# Fitting a minibinder to the sugar phosphate isomerase YwlF

A protein surface that mixes greasy and charged side chains poses a chemical problem. A binder must cover the nonpolar groups, while any polar group it takes out of water needs a new partner. This site on the bacterial sugar phosphate isomerase YwlF is such a surface, with leucines and phenylalanines lying among lysines, arginines and exposed backbone.

Target sequence: MNPSAILFKLLKHPLYLKEVSAMKIAVGSDERTYLTDFVIEELRKRGFEVELYGPPAGESIQWAEVAQKVAEKVASGECKQGILFCWTGTGVSIAANKVPGIRAALCTDAETARGARKWNDANILAMSLRLTSPIVAKEILDAWFSTGPEEEERPNIEKVKDIERKYTQC

Starting binder, a helical design of 82 residues: MSKLTKEIIELAKSGEDKKKLKELVNYAAYELDVEEFLEMLDQIVEGVDDDTLEDFFIFIMEENENNMVVMNKVFRFLKRYA

Structure prediction before any mutation:
Amino acid sequence: MNPSAILFKLLKHPLYLKEVSAMKIAVGSDERTYLTDFVIEELRKRGFEVELYGPPAGESIQWAEVAQKVAEKVASGECKQGILFCWTGTGVSIAANKVPGIRAALCTDAETARGARKWNDANILAMSLRLTSPIVAKEILDAWFSTGPEEEERPNIEKVKDIERKYTQC
Amino acid sequence: MSKLTKEIIELAKSGEDKKKLKELVNYAAYELDVEEFLEMLDQIVEGVDDDTLEDFFIFIMEENENNMVVMNKVFRFLKRYA
Repeated sequence: MNPSAILFKLLKHPLYLKEVSAMKIAVGSDERTYLTDFVIEELRKRGFEVELYGPPAGESIQWAEVAQKVAEKVASGECKQGILFCWTGTGVSIAANKVPGIRAALCTDAETARGARKWNDANILAMSLRLTSPIVAKEILDAWFSTGPEEEERPNIEKVKDIERKYTQC
Repeated sequence: MSKLTKEIIELAKSGEDKKKLKELVNYAAYELDVEEFLEMLDQIVEGVDDDTLEDFFIFIMEENENNMVVMNKVFRFLKRYA
């Protein structure tokens, strides 16, 4: 009878409770460019809370440390996902993937981004500052954020975790 | 009220074409920024009865569990009532 009472009741729904704290995206780059500013603004327009690292945050740090900071926020669960930039995107991808629990994927287009989510359960999107236009970035973000992992790929994702465990000491 | 919002309200009320309802809500989430989407949700809240409202949100959340575009905007709306 009261719309506010119905909406308040929905705050108790399992999906809301499970996911509401995970609306943060960590974003890092070793340069601040028109592309980084475009993506950050796009995320905010979509309603994400954005945590910034590197030159976009006014910090003078290089690609490996930027990748580490973003990757640690994602691995801890403080941020649901991360987005990383560097000139080629390759360096931040490599560095982020050294953090346990991280699956960073360098994506050049929407179909690659969709596949990274669908088949690889990627939790960090990497993009090249050199290669990616704002239009292509928007297409990548659309695909990335609308795609979830396929259950049939779970054994392959678990194999990736097993590889990581084999070579990482607690 | 936009034509899109009116169509969503009619589909939510009828309950007859849930696939179309999902498609239109998801389209709105992709095309509208967060503030525009929240305004659309405000209009939906005003345009339907309580049972329809509850069913609408549960349906959209359950159908979009892995879609952060939709879920983030829906959760942003619901947080206003926390």

Every structure and binding outcome here comes from computation rather than experiment. Each mutant is built from, and compared with, the best design so far, called the working design. Swapped residues always belong to the binder.

## Tyr30→Ser and Phe77→Ala

With Tyr30→Ser and Phe77→Ala, the binder is predicted to bind about as before. Tyr30 only grazes target Ser146, while Phe77, in helix 5, rests against target Leu7. Neither smaller replacement keeps a steady contact. Binder Glu62 gains a hydrogen bond to target His13, which may offset the losses. Neither swap is kept.

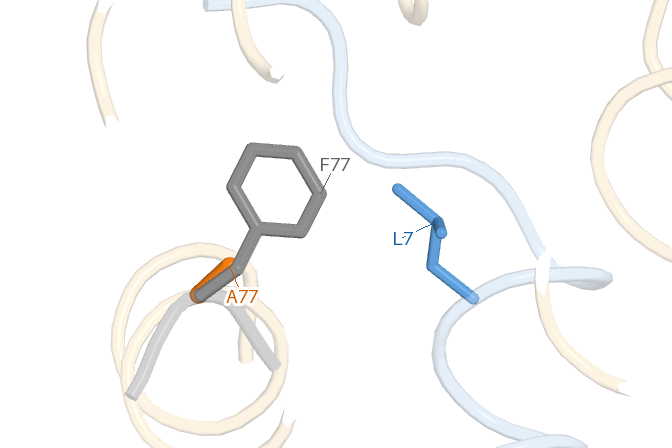
Phe77→Ala near target Leu7, with the old side chain gray, the new one orange and target residues blue. Each close-up shows one of several predicted models, with close polar atoms joined by dashes; the text follows the consensus of the predictions, so the two can differ.

## Phe77→Val

When Phe77→Val goes in alone, predicted affinity falls. The mutant cannot be placed on the target with confidence. Losing the ring against target Leu7 is an incomplete explanation, since alanine was tolerated alongside Ser30. Phe77 stays.

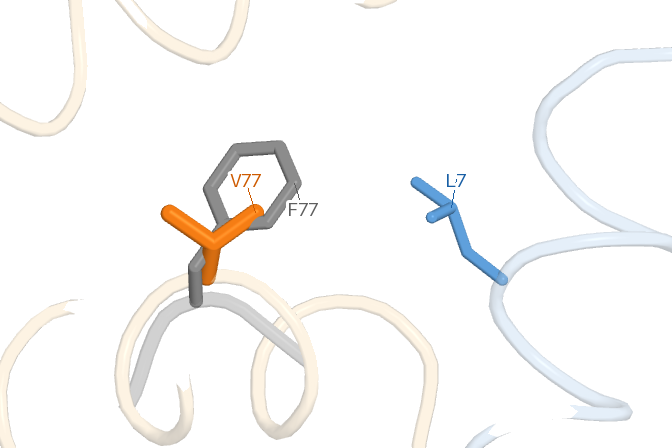
Phe77→Val near target Leu7.

## Val45→Ile

Think of Val45→Ile as a neutral swap for predicted binding. Both branched side chains reach from helix 3 to target Pro3 and Leu7, so the extra carbon finds no new partner. Valine remains.

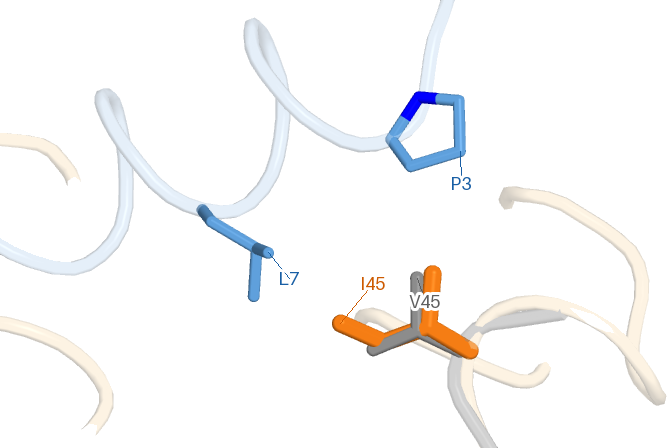
Val45→Ile beside target Pro3 and Leu7.

## Glu65→Lys

Glu65→Lys leaves predicted affinity essentially unchanged. Reversing this loop residue's charge removes a salt bridge to target Lys18 but preserves contact with target Leu15. The exposed ion pair probably contributes little, and the swap is not kept.

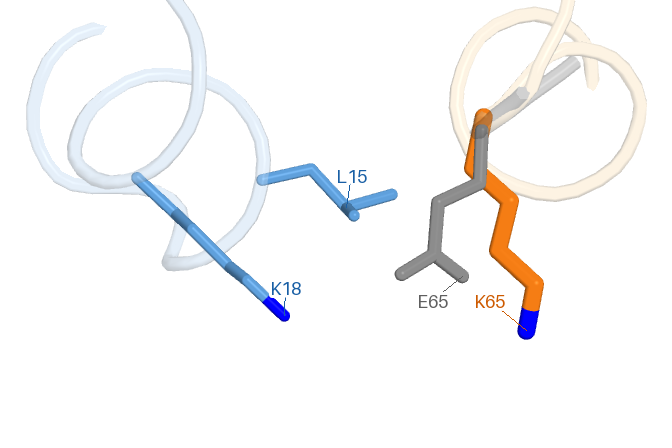
Glu65→Lys beside target Leu15 and Lys18.

## Asn66→Lys

Carrying Asn66→Lys, the binder is predicted to bind more readily. Both residues lie against target Gly148, but lysine adds a hydrogen bond to the backbone of target Pro149. A long, flexible donor plausibly suits the exposed carbonyl of that loop. Lys66 enters the working design.

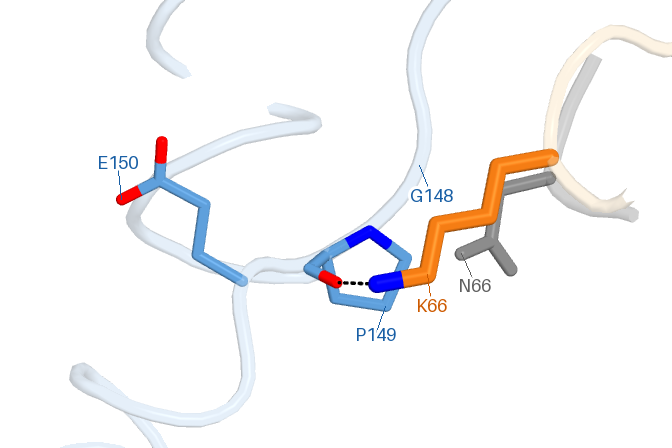
Asn66→Lys beside target Gly148, Pro149 and Glu150.

## Asp50→Asn and Leu53→Phe

When Asp50→Asn and Leu53→Phe enter helix 4, predicted affinity drops. Position 50 still touches target Ile6. Leu53 nestles among target Pro3, Ile6 and Leu7, whereas phenylalanine meets Leu10 instead, and binder Phe57 loses target Leu7. The ring may be too bulky, although the two swaps cannot be judged separately. Both are dropped.

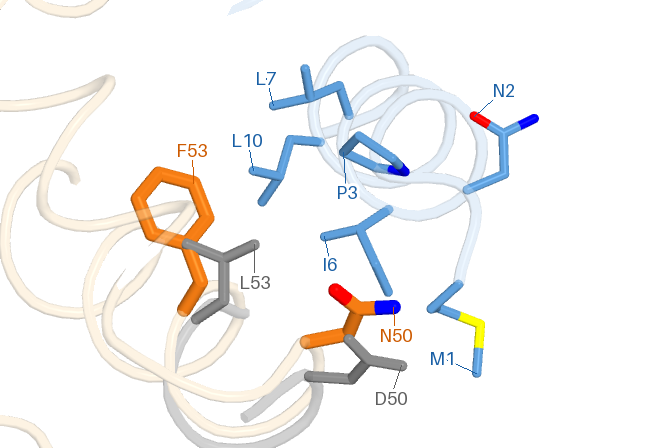
Leu53→Phe and Asp50→Asn near target Pro3, Ile6, Leu7 and Leu10.

## Phe75→Ile

Phe75→Ile is neutral for modelled binding. In helix 5, isoleucine covers target Tyr16, Glu19 and Val20 just as the ring does, suggesting that nonpolar bulk matters more than aromaticity. The working design keeps phenylalanine.

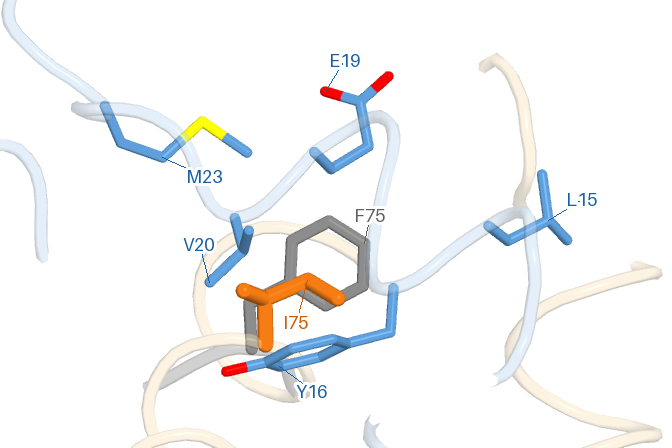
Phe75→Ile among target Tyr16, Glu19 and Val20.

## Lys73→Met

Lys73→Met raises predicted affinity. Both side chains extend from helix 5 to target Arg46. Methionine offers similar reach without placing a positive charge beside the arginine, which probably eases repulsion. Binder Tyr30 also picks up target Asp142. Met73 is carried forward.

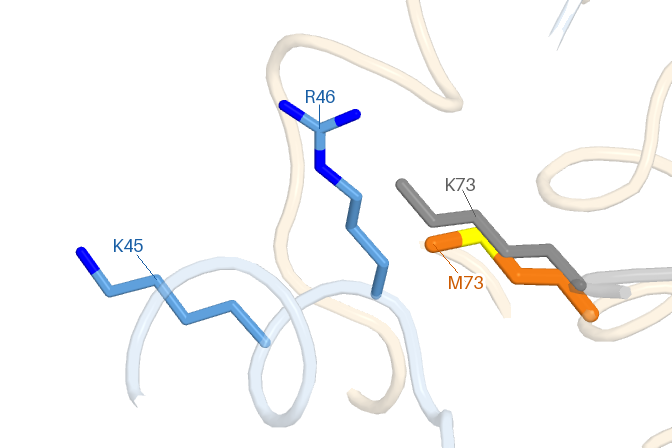
Lys73→Met beside target Lys45 and Arg46.

## Met73→Arg

With Met73→Arg, the binder is expected to bind less readily. Arginine still touches target Arg46 and adds hydrogen bonds to the backbone of target Lys45 and Arg46, but binder Asn72 loses its own bond to the Arg46 backbone. Lysine and arginine both trail methionine, suggesting that this basic patch disfavors positive charge. Met73 stays.

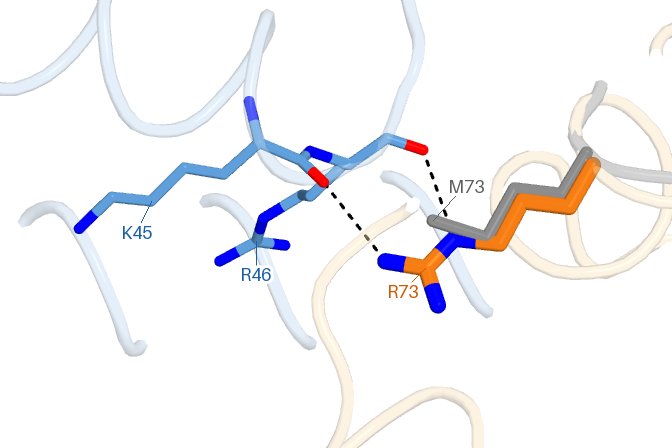
Met73→Arg beside target Lys45 and Arg46.

## Phe75→Leu

When Phe75→Leu is introduced, predicted affinity holds. The ring now spans target Leu15, Tyr16, Glu19 and Met23, while leucine retains only Tyr16 and Glu19. As with isoleucine, an aliphatic side chain seems sufficient. The swap is not kept.

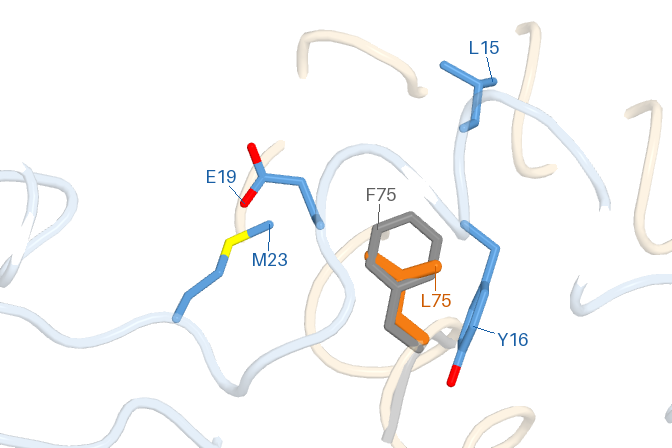
Phe75→Leu among target Leu15, Tyr16, Glu19 and Met23.

## Glu62→Arg and Asn72→Gly

Think of Glu62→Arg with Asn72→Gly as a large downgrade to predicted binding. Position 62 only skims target Leu15 in either form. Asn72, however, lies against target Met23 and Phe48 and hydrogen bonds to the backbone of target Arg46 and Gly47. Glycine keeps only a faint touch on Met23, and binder Arg76 loses its bond to Gly47.

Removing the amide and putting flexible glycine in helix 5 is the likelier cause, but neither swap is tested alone. Both are discarded.

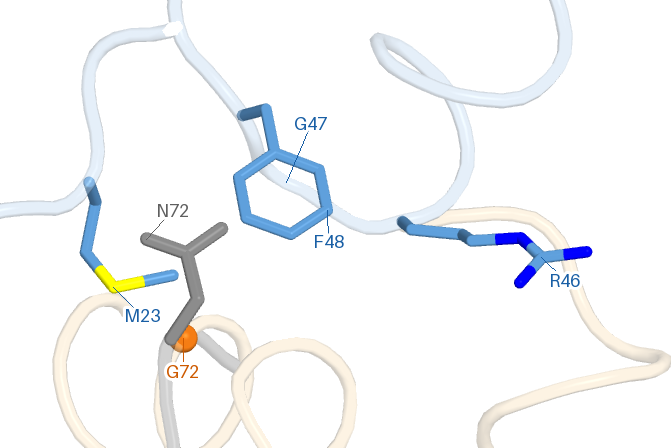
Asn72→Gly near target Met23, Arg46, Gly47 and Phe48.

## Glu65→Met and Lys79→Glu

Together, Glu65→Met and Lys79→Glu keep predicted affinity about level. Methionine preserves the contact with target Leu15. Late in helix 5, Lys79 donates a hydrogen bond to the backbone of target Val20, whereas glutamate merely brushes that region. The bond appears dispensable in this pairing. Neither swap is adopted.

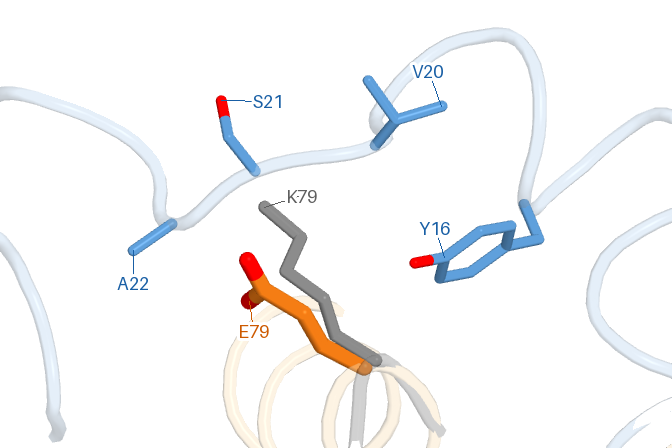
Lys79→Glu near target Tyr16, Val20, Ser21 and Ala22.

## Lys66→Asn

With the reversal Lys66→Asn, the binder is predicted to bind much as before. Contact with target Gly148 survives, and the hydrogen bond to target Pro149 disappears. This casts doubt on that bond as the source of the earlier gain: lysine's benefit may be small, or may depend on the rest of the sequence. Lys66 remains.

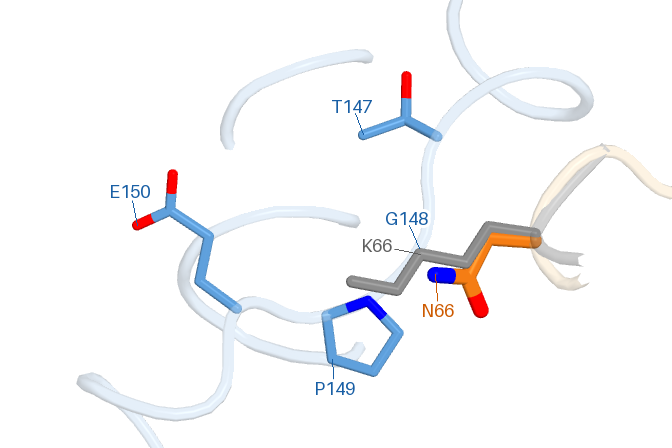
Lys66→Asn beside target Gly148 and Pro149.

## Glu65→Asp

When Glu65→Asp shortens this loop side chain, predicted affinity holds. Aspartate touches target Leu15, as glutamate, lysine and methionine do, so the position seems indifferent to charge. Glu65 stays.

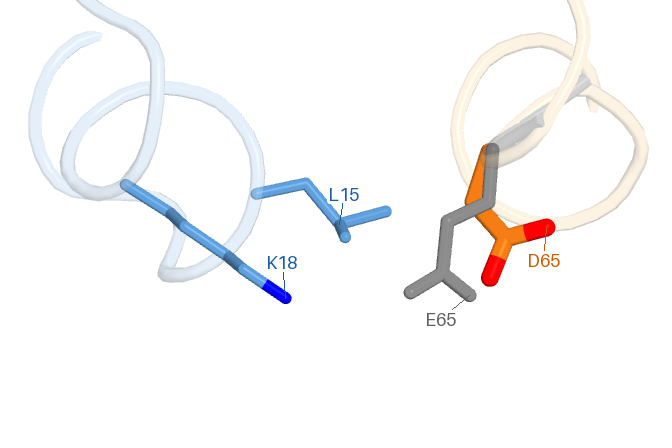
Glu65→Asp beside target Leu15 and Lys18.

## Ala82→Asn

Ala82→Asn counts as neutral for predicted binding. At the binder's C terminus, asparagine turns a glancing contact with target Leu11 into a firmer one, but a polar amide probably gains little from leucine. Alanine is retained.

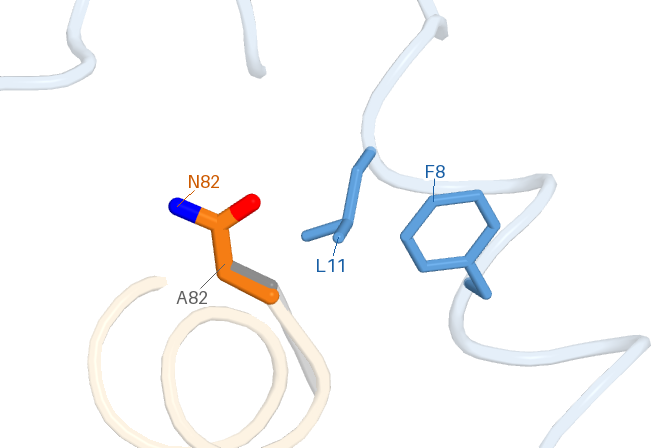
Ala82→Asn near target Phe8 and Leu11.

## Val34→Ile and Asn67→Asp

Val34→Ile with Asn67→Asp raises predicted affinity by a large margin. In helix 3, isoleucine keeps valine's contacts with target Lys45 and Gly47, including a hydrogen bond between backbones at Lys45. In the loop, aspartate touches target Ser146 as asparagine does. Binder Tyr30 gains a hydrogen bond to the Ser146 backbone.

A snugger fit or more favorable charge could contribute, but such similar contacts hardly explain the size of the gain, and neither swap can claim it alone. Both join the working design.

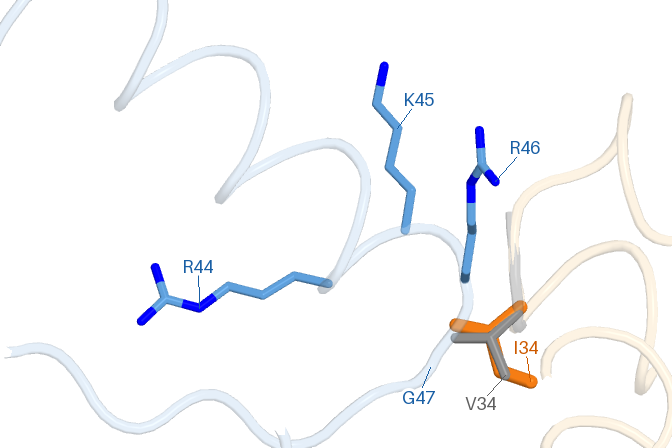
Val34→Ile beside target Lys45, Arg46 and Gly47.

## Asp67→Met and Lys79→Ile

With Asp67→Met and Lys79→Ile, the binder is predicted to bind far less readily. Asp67 touches target Ser146 and Lys79 touches target Tyr16, but neither nonpolar replacement holds a steady contact. The whole binder shifts: its Tyr30 leaves target Asp142 and Ser146, and its Asp33 leaves target Lys45. These polar residues may help set the orientation, though their roles cannot be separated. Both swaps are dropped.

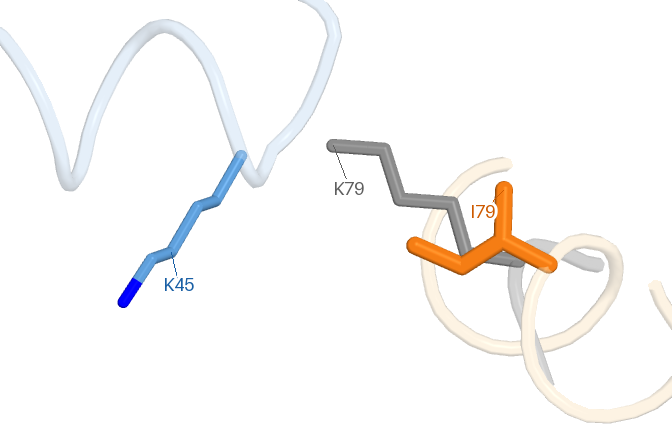
Lys79→Ile, with the old binder laid onto the new pose and target Lys45 drawn.

## Met68→Glu

When Met68→Glu enters helix 5, predicted affinity falls. Methionine lies among target Phe48, Lys80, Gln81 and Phe145. Glutamate keeps the backbone hydrogen bond to Phe145, hydrogen bonds to Gln81 and forms a salt bridge with target Arg117, but loses Phe48. The new polar bonds probably fail to repay the cost of taking a carboxylate out of water. Met68 stays.

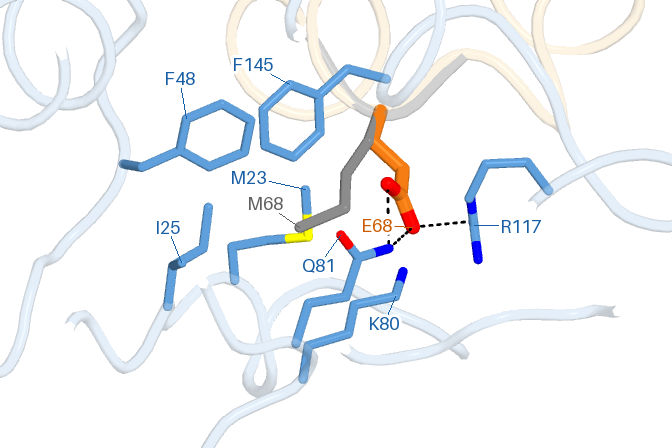
Met68→Glu among target Phe48, Gln81, Arg117 and Phe145.

## The resulting design

The best design carries Val34→Ile, Asn66→Lys, Asn67→Asp and Lys73→Met. It is predicted to bind far better than the starting binder, and its interface is modelled with confidence.

Final sequence: MSKLTKEIIELAKSGEDKKKLKELVNYAAYELDIEEFLEMLDQIVEGVDDDTLEDFFIFIMEENEKDMVVMNMVFRFLKRYA

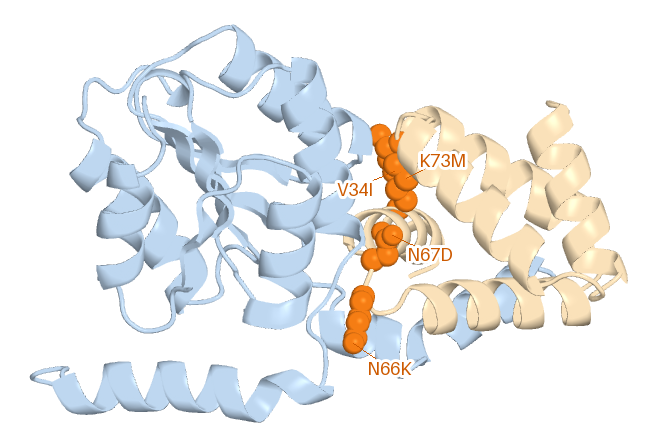
The final complex, with the target pale blue, the binder pale orange and side chains that differ from the start as orange spheres.

## What this target wants from a binder

The predictions favor nonpolar cover for target Pro3, Ile6, Leu7 and Leu10, supplied by binder Val45, Leu53, Phe57, Ile58, Phe77 and Leu78. They also favor nonpolar Met68 against target Phe48 and Phe145, and uncharged Met73 beside target Arg46. Binder Asn72 supplies a small amide that hydrogen bonds to the target backbone at Arg46 and Gly47.

Ile34 and Asp67 are favored as a pair, while the case for Lys66 is weaker. Binder position 75 accepts phenylalanine, isoleucine or leucine, and position 65 tolerates acidic, basic or neutral side chains.

The predictions argue against positive charge at binder position 73, glutamate at 68 and valine at 77. Judged only from paired swaps, they also discourage a ring at 53, glycine at 72, and nonpolar residues at both 67 and 79. Above all, they favor matching each side chain to its surroundings over simply adding hydrogen bonds or salt bridges.